Biochemist: An exposed methionine, with a second one two places along its strand, marks this site on the ubiquitin-like domain of rice Plant intracellular Ras-group-related LRR protein 8.

The target reads: PTITVQVKFGGRTIPVEVPAAATAADLKRLLQPLTNVLPRGQRLICKGKVLADAASLSSMQVVNGSKVMLMASQGLH

The starting 85-residue minibinder reads: SEQIKQQYKDLLEVLEEQIEFFEKKLKRTKDRKVRRQIRRTIRKLRRIYRRLKRRFERGEFSRRFTRRVERMILRVLLEWEEENN

A model of the two together, with the target as the first chain:
Amino acid sequence: PTITVQVKFGGRTIPVEVPAAATAADLKRLLQPLTNVLPRGQRLICKGKVLADAASLSSMQVVNGSKVMLMASQGLH
Amino acid sequence: SEQIKQQYKDLLEVLEEQIEFFEKKLKRTKDRKVRRQIRRTIRKLRRIYRRLKRRFERGEFSRRFTRRVERMILRVLLEWEEENN
Repeated sequence: PTITVQVKFGGRTIPVEVPAAATAADLKRLLQPLTNVLPRGQRLICKGKVLADAASLSSMQVVNGSKVMLMASQGLH
Repeated sequence: SEQIKQQYKDLLEVLEEQIEFFEKKLKRTKDRKVRRQIRRTIRKLRRIYRRLKRRFERGEFSRRFTRRVERMILRVLLEWEEENN
């Protein structure tokens, strides 16, 4: 099964479909071609938490339709 | 400029959600030390919110300011996580 995450970045909303068992690292990899930000320069924030790369999205309570803010700490690579 | 304005709206919404999250956590928390830490975090987020809201209401939209806001939010959240590990 998959979920769709609503990623907020720079005033855009990017819907990203990921497996329900995906990690934050998986989401960052999918966001790279959509944002031109390398995963190591991405910070994902949901409900007051900065998502750790190894954490599953479900363990961080990221569910279908969740809003996740992407903040880029580095420029394009 | 509409994209930057939308970025302000998105940041305001995220801050509202983050403040609500910590306010709910405060209601569930009994440890006085942790409650004090939560209140401090809420205060910092509210201060950021007010600064951003003021700029939004004045129609003052700049990418430099949104980057500053993002750094401030990250610092607050990471400090919270460090204190609670």

Structural biologist: All structures and binding effects here are computed predictions, not laboratory measurements. Each variant is compared with the template, the best design so far. Residues are the binder's unless I assign them to the target.

Biochemist: What is the net effect of Gln7Leu + Asp10Glu + Glu81Leu?

Structural biologist: In helix 1, Gln7 rests on target Gly10 and Asp10 grazes that region; in helix 3, Glu81 hydrogen-bonds to the backbone of target Val50. The prediction is a large loss, with no reliable placement of the binder and so no contacts to explain it.

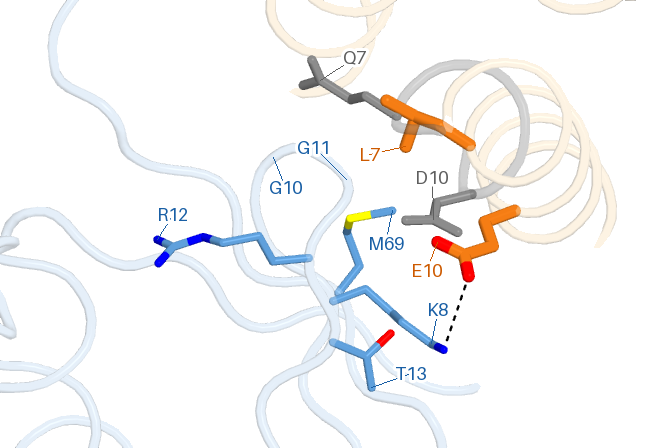
Asp10Glu and Gln7Leu near target Lys8, Gly10 and Gly11, with old side chains gray, new ones orange and target residues blue. These views use one predicted model apiece and draw its polar contacts as dashes; some don't hold up in repeat predictions, and the text doesn't count them.

Biochemist: If I introduce Gln3Glu + Gln7Glu, does binding go down?

Structural biologist: Gln3 hydrogen-bonds to the backbone of target Gly10, which Gln7 also touches, and leans on target Gly11. Yes, predicted binding drops. Glu7 keeps its contact, but Glu3 only brushes the loop, perhaps because a carboxylate cannot donate a hydrogen bond as an amide does.

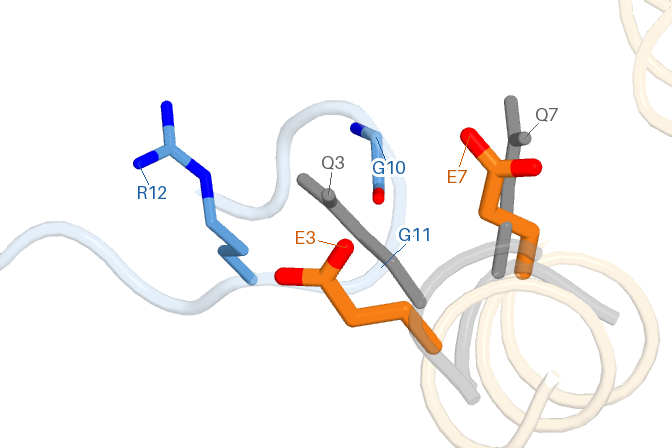
Gln3Glu and Gln7Glu beside target Gly10, Gly11 and Arg12.

Biochemist: With Ile4Leu + Val14Ile + Phe21Tyr, would binding get stronger?

Structural biologist: Along helix 1, Ile4 has no lasting contact, Val14 meets target Met69, and Phe21 covers target Lys47 and Gly48. Yes, it is predicted to strengthen, and this becomes the template. Ile14 and Tyr21 keep those partners, and Tyr21 adds target Lys49. Leu11 reaches target Met69, while Phe22 replaces Gln18 against target Gly48. The slightly larger side chains may fill the interface better, though no replacement is isolated.

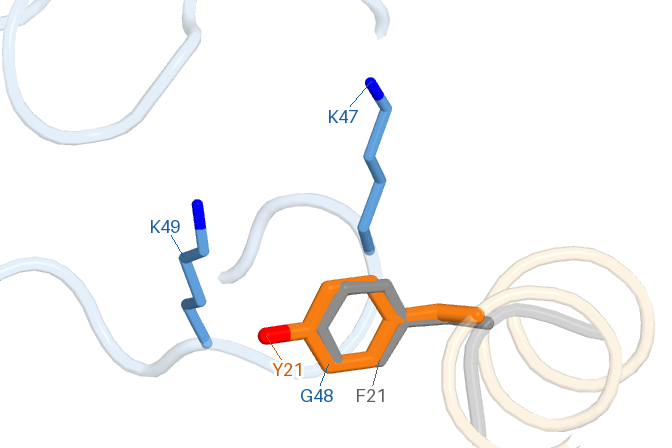
Phe21Tyr beside target Lys47, Gly48 and Lys49.

Biochemist: Is Gln3Ala + Glu13Arg + Glu17Lys likely to hurt?

Structural biologist: Gln3 bonds to target Gly10, and both helix 1 glutamates form salt bridges with target Lys67. Yes, it is expected to hurt badly. No dependable complex emerges; placing two positive charges by a lysine plausibly turns attraction into repulsion.

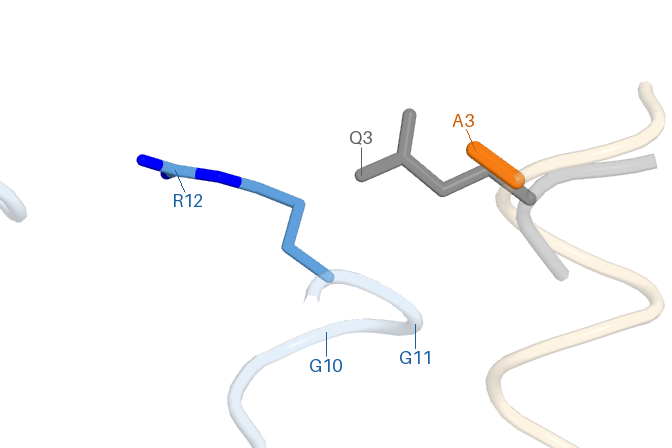
Gln3Ala near target Gly10, Gly11 and Arg12.

Biochemist: Does Leu74His + Glu81Ile weaken or strengthen the association?

Structural biologist: Leu74, in helix 3, sits against target Arg43, Ile45 and Met71, and Glu81 bonds to target Val50. The modelled association weakens greatly. The binder shifts, with His74 meeting target Met69, Met71 and the Leu70 backbone, while Ile81 hardly engages. Its side chain cannot hydrogen-bond, which may contribute.

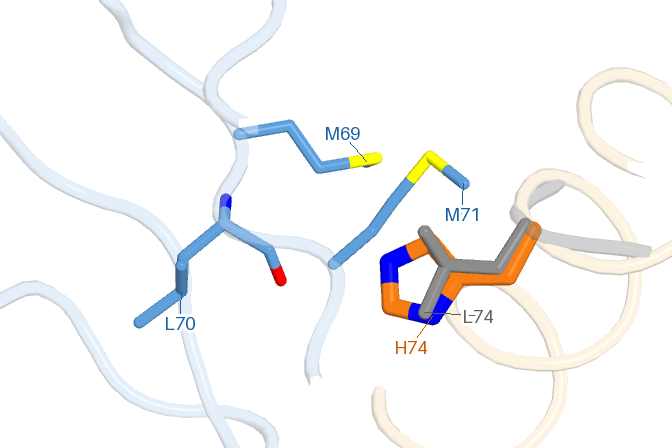
Leu74His near target Met69, Leu70 and Met71, with the old binder overlaid on the new pose.

Biochemist: Rate Ile73Thr + Leu77Ile as positive, negative or null for affinity.

Structural biologist: On helix 3, Ile73 touches target Met71, and Leu77 nestles among target Ile45, Gly48 and Val50. Strongly negative, by prediction. Thr73 keeps its partner, but Ile77 trades target Gly48 and Val50 for Lys49. Branching nearer the backbone may fit poorly, and threonine also offers methionine less hydrophobic surface.

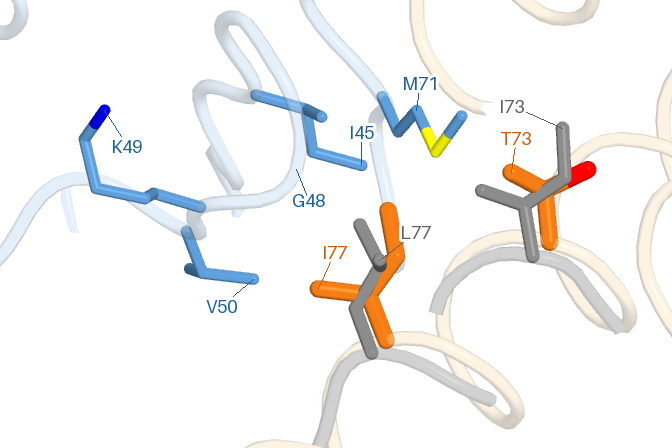
Leu77Ile and Ile73Thr with target Ile45, Gly48, Val50 and Met71.

Biochemist: What does Gln6Thr + Leu77Tyr do to binding overall?

Structural biologist: Gln6, in helix 1, lies on target Gly11, and Leu77 occupies the patch just described. A large net loss is computed. Thr6 holds its contact, while Tyr77 bonds to the backbone of target Val50 but leaves target Ile45 and Gly48. Phe22, Leu74 and Leu78 also lose contacts, suggesting the ring is too bulky.

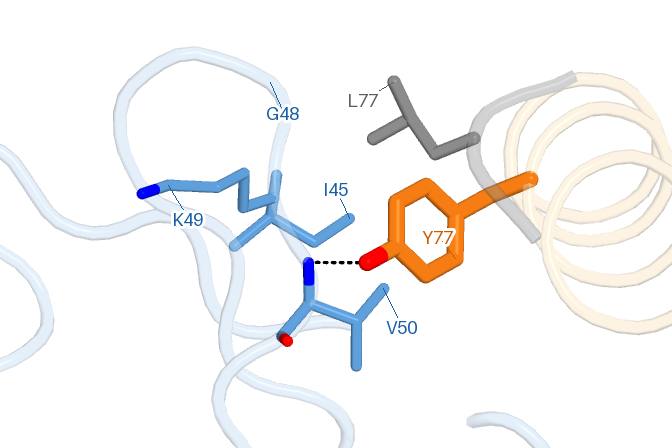
Leu77Tyr beside target Ile45, Gly48, Lys49 and Val50.

Biochemist: If I introduce Glu17Gly + Glu70Ser, does binding fall?

Structural biologist: Glu17 pairs with target Lys67, and Glu70, in helix 3, rests on target Met71. Yes, predicted binding falls sharply. Ser70 retains that contact, but Gly17 has no steady partner and Phe22 leaves target Gly48. Besides removing a salt bridge, glycine may loosen the helix.

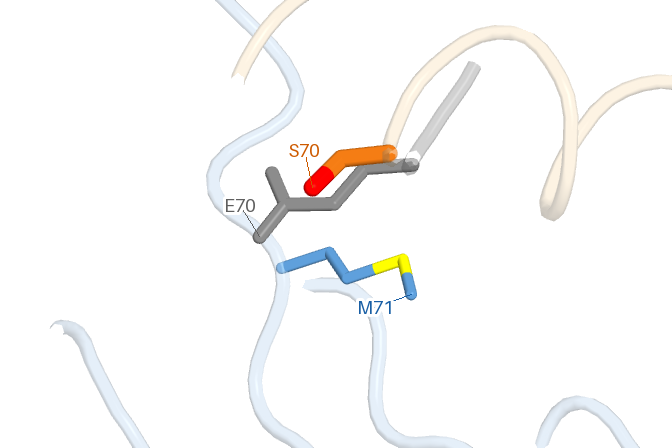
Glu70Ser beside target Met71.

Biochemist: Would Gln7Leu + Glu13Trp + Gln18Glu bind more strongly?

Structural biologist: The original residues touch target Gly10, Lys67 and Lys47, respectively. No, predicted binding stays about the same. Leu7 and Trp13 keep those neighbours, and Glu18 hydrogen-bonds to the backbone of target Lys47 and Gly48. That may offset losing both salt bridges to target Lys67. The template is unchanged.

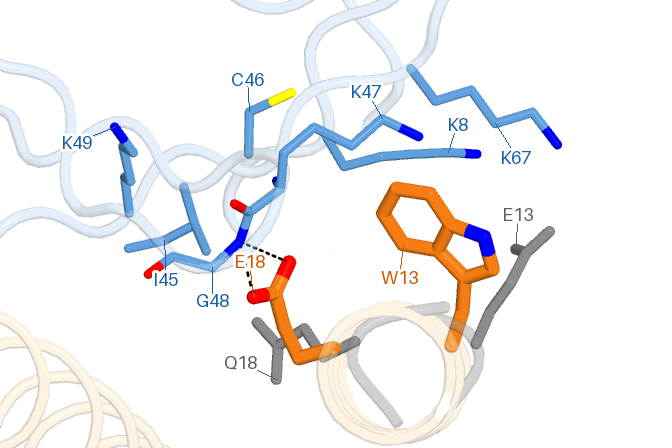
Gln18Glu and Glu13Trp near target Lys47, Gly48 and Lys67.

Biochemist: Could Asp10Gln + Gln18Tyr harm the interaction?

Structural biologist: Asp10 only skims target Lys8, Gly11, Arg12 and Met69, while Gln18 leans on target Lys47. Yes, severe harm is predicted. The binder finds no convincing position, leaving the cause unclear.

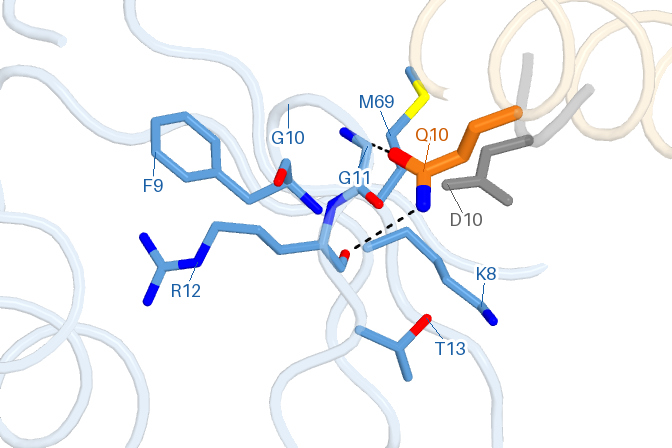
Asp10Gln near target Lys8, Gly11, Arg12 and Met69.

Biochemist: Does Glu70Met + Trp80Phe weaken or strengthen the association?

Structural biologist: Glu70 touches target Met71; Trp80, further along helix 3, has no stable contact. The modelled association strengthens, making this the template. Met70 spans target Met71, Ala72 and Ser73, while Phe80 stays unengaged. The binder shifts: Asp10 takes over from Gln3 in bonding to target Gly10, and Leu11 meets target Met71. A flexible nonpolar chain plausibly suits that methionine, though Phe80 could contribute indirectly.

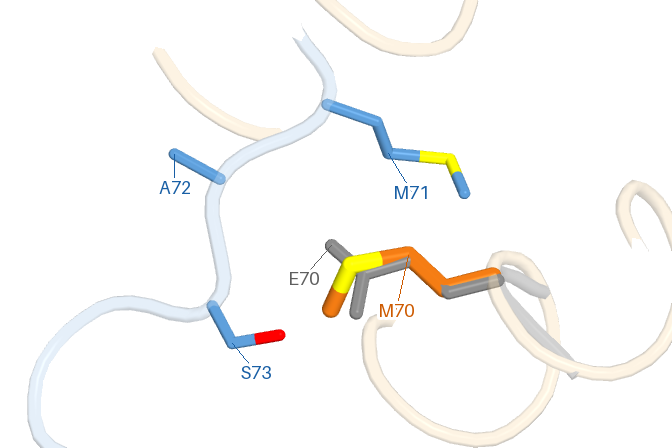
Glu70Met near target Met71, Ala72 and Ser73, with the old binder overlaid on the new pose.

Biochemist: How would you rate Tyr21Gln + Leu77Ser for affinity?

Structural biologist: Tyr21 covers target Lys47 and Gly48, now bonding to the former's backbone, and Leu77 contacts target Ile45, Gly48 and Val50. The prediction is strongly negative. The binder moves, Gln21 keeps only packing against target Lys47, and Ser77 engages only target Gly48. Serine's new hydrogen bond probably cannot repay the lost hydrophobic cover.

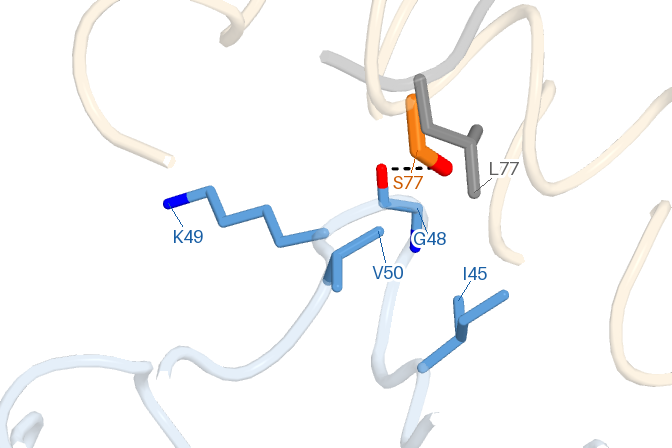
Leu77Ser beside target Ile45, Gly48 and Val50.

Biochemist: What is the net effect of Glu13Pro + Glu17Asn + Met70Arg?

Structural biologist: Glu13 now pairs with target Lys8 and Glu17 with target Lys67, both touching target Met69; Met70 lies along target Met71 to Ser73. A large loss is predicted, without a trustworthy bound arrangement. Both acids disappear, and proline may distort helix 1.

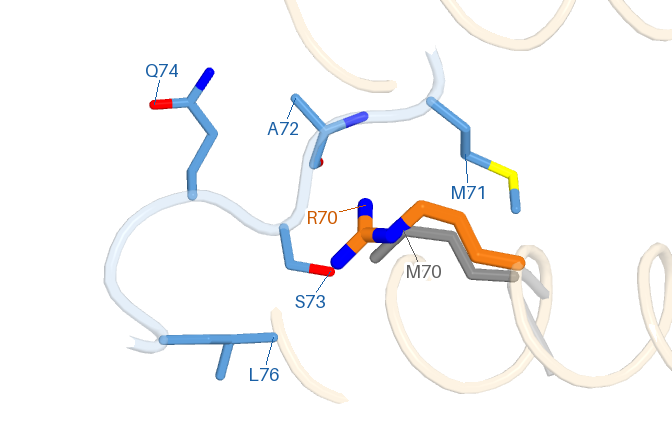
Met70Arg near target Met71, Ala72 and Ser73, overlaid on the earlier design's pose.

Biochemist: If I put in Glu13Gln + Ile73Tyr + Leu77His, does binding go down?

Structural biologist: Glu13 bridges to target Lys8, Ile73 now just grazes target Ile45 and Met71, and Leu77 covers target Ile45, Gly48 and Val50. Yes, computed binding drops steeply, and the placement is too uncertain to read. A polar ring may suit Leu77's hydrophobic patch poorly, but any of the three could matter.

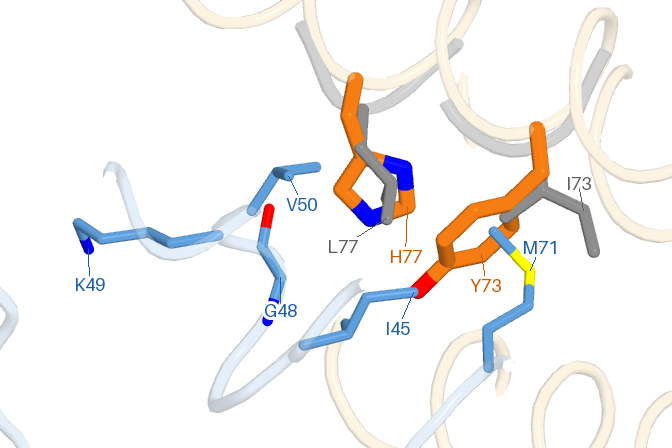
Leu77His and Ile73Tyr near target Ile45, Val50 and Met71, overlaid on the earlier design's pose.

Biochemist: If the binder carried Glu17Asp + Leu74Arg, would it hold more tightly?

Structural biologist: Glu17 contacts target Lys67 and Met69; Leu74 meets target Arg43, Val50 and Met71. No, expected binding is about the same, so the template stays. Asp17 preserves the salt bridge. Arg74 still touches target Val50, despite the like charge of target Arg43 nearby, and Ile73 settles against target Met71, possibly compensating.

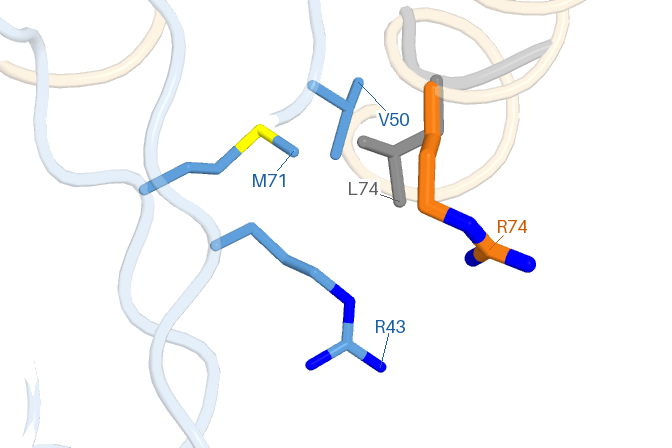
Leu74Arg beside target Arg43, Val50 and Met71.

Biochemist: Is Glu13Asp + Tyr21Trp + Ile73Phe likely to hurt?

Structural biologist: Glu13 reaches target Lys8 and Met69, Tyr21 bonds to target Lys47, and Ile73 makes only glancing contact. Yes, the predicted damage is large. The binder shifts, Asp13 loses its partners, and Trp21 packs without the hydrogen bond. Phe73 gains target Ile45 and Met71, apparently too little to make up for those losses.

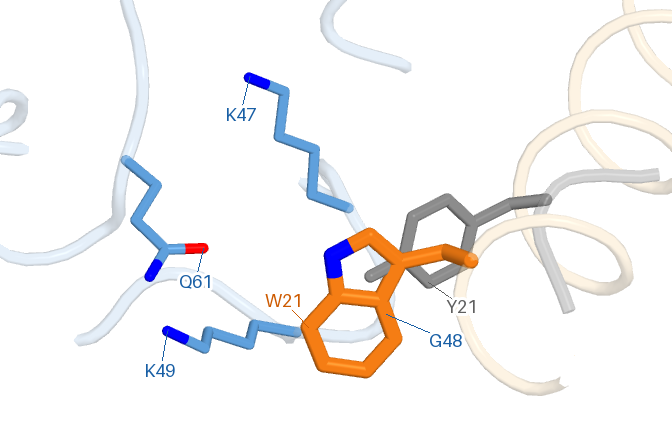
Tyr21Trp near target Lys47, Gly48 and Lys49.

Biochemist: Does Ile14Met + Met70Glu + Glu79Ala weaken or strengthen binding?

Structural biologist: Ile14 touches target Met69 and Met71, Met70 spans target Met71 to Ser73, and Glu79 in helix 3 has no regular partner. Neither, by prediction, and the template stands. The binder shifts, Met14 adds target Ile45, and Glu70 keeps only target Met71. Gain and loss may cancel, or Met70 may matter less than its contacts suggest.

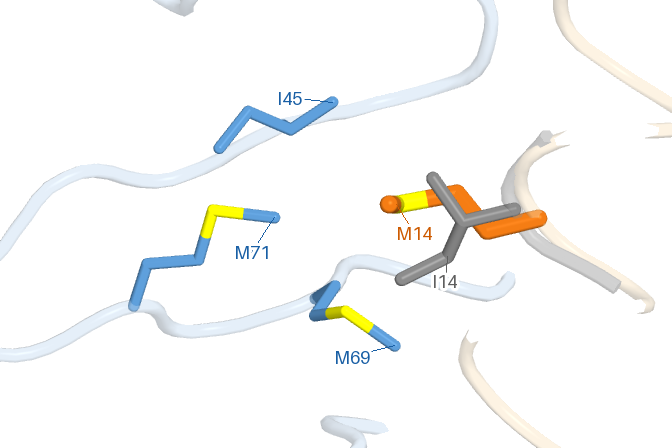
Ile14Met near target Ile45, Met69 and Met71, with the old binder overlaid on the new pose.

Biochemist: Is Glu17Ala + Leu74Pro positive, negative or null for affinity?

Structural biologist: Glu17 pairs with target Lys67, and Leu74 touches target Arg43, Val50 and Met71. Null is the prediction, leaving the template in place. Ala17 rests on target Met69, Pro74 on target Arg43 and Met71, and Ile73 joins it on that methionine. This salt bridge seems dispensable here, though the contacts don't explain how the helix tolerates proline.

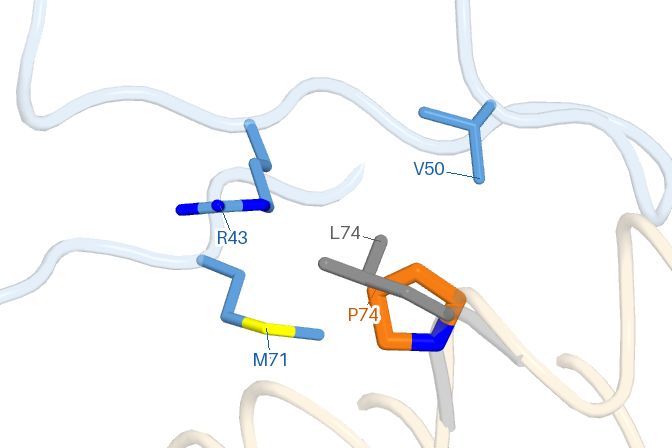
Leu74Pro beside target Arg43, Val50 and Met71.

Biochemist: What is the net effect of Ser62Thr + Met70Lys?

Structural biologist: Ser62 sits in a loop without steady target contact, while Met70 follows target Met71 to Ser73. A net loss is predicted. Lys70 retains only target Met71, and the binder shifts, breaking Asp10's bond to target Gly10. Positive charge may be unwelcome here, since the variant restoring glutamate loses similar contacts yet holds level, albeit with different accompanying replacements.

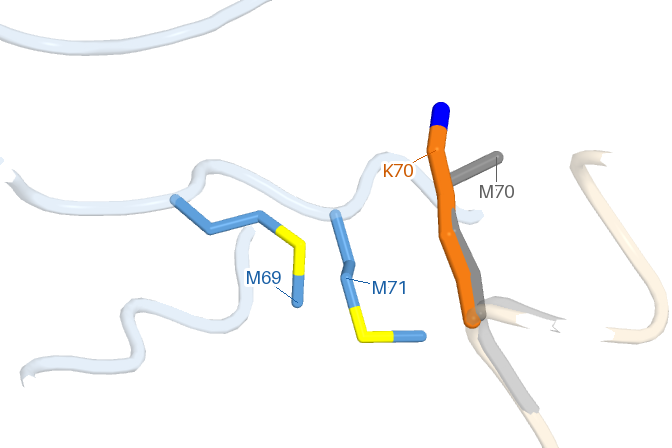
Met70Lys near target Met69 and Met71, with the old binder overlaid on the new pose.

Biochemist: Which design comes out best?

Structural biologist: The one carrying Ile4Leu + Val14Ile + Phe21Tyr + Glu70Met + Trp80Phe. It is predicted to bind far better than the start, with a confidently modelled interface.

Its sequence is: SEQLKQQYKDLLEILEEQIEYFEKKLKRTKDRKVRRQIRRTIRKLRRIYRRLKRRFERGEFSRRFTRRVMRMILRVLLEFEEENN

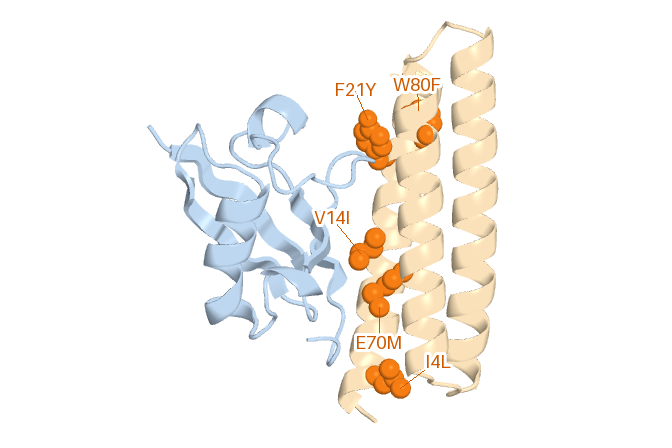
The final complex, with the target pale blue, the binder pale orange and side chains differing from the start as orange spheres.

Biochemist: So what does this target want from a binder?

Structural biologist: The predictions favor two helices laying nonpolar side chains over target Ile45, Val50, Met69 and Met71. Leucine at 77 is the clearest preference: every variant replacing it fares far worse, although none changes it alone. Leu11, Ile14, Met70 and Leu78 extend that surface, while position 74 can be more forgiving.

Around the edges, they favor Tyr21 on the target's Lys47 and Gly48 loop, Asp10 bonding to target Gly10, and acids at 13 and 17 facing target Lys8 and Lys67, though an individual salt bridge can be spared. With the caution that replacements come in groups, they argue against positive charge at 13, 17 or 70, glycine or proline in the middle of helix 1, exchanging Ile73 or Glu81, and polar, bulky or differently branched side chains at 77.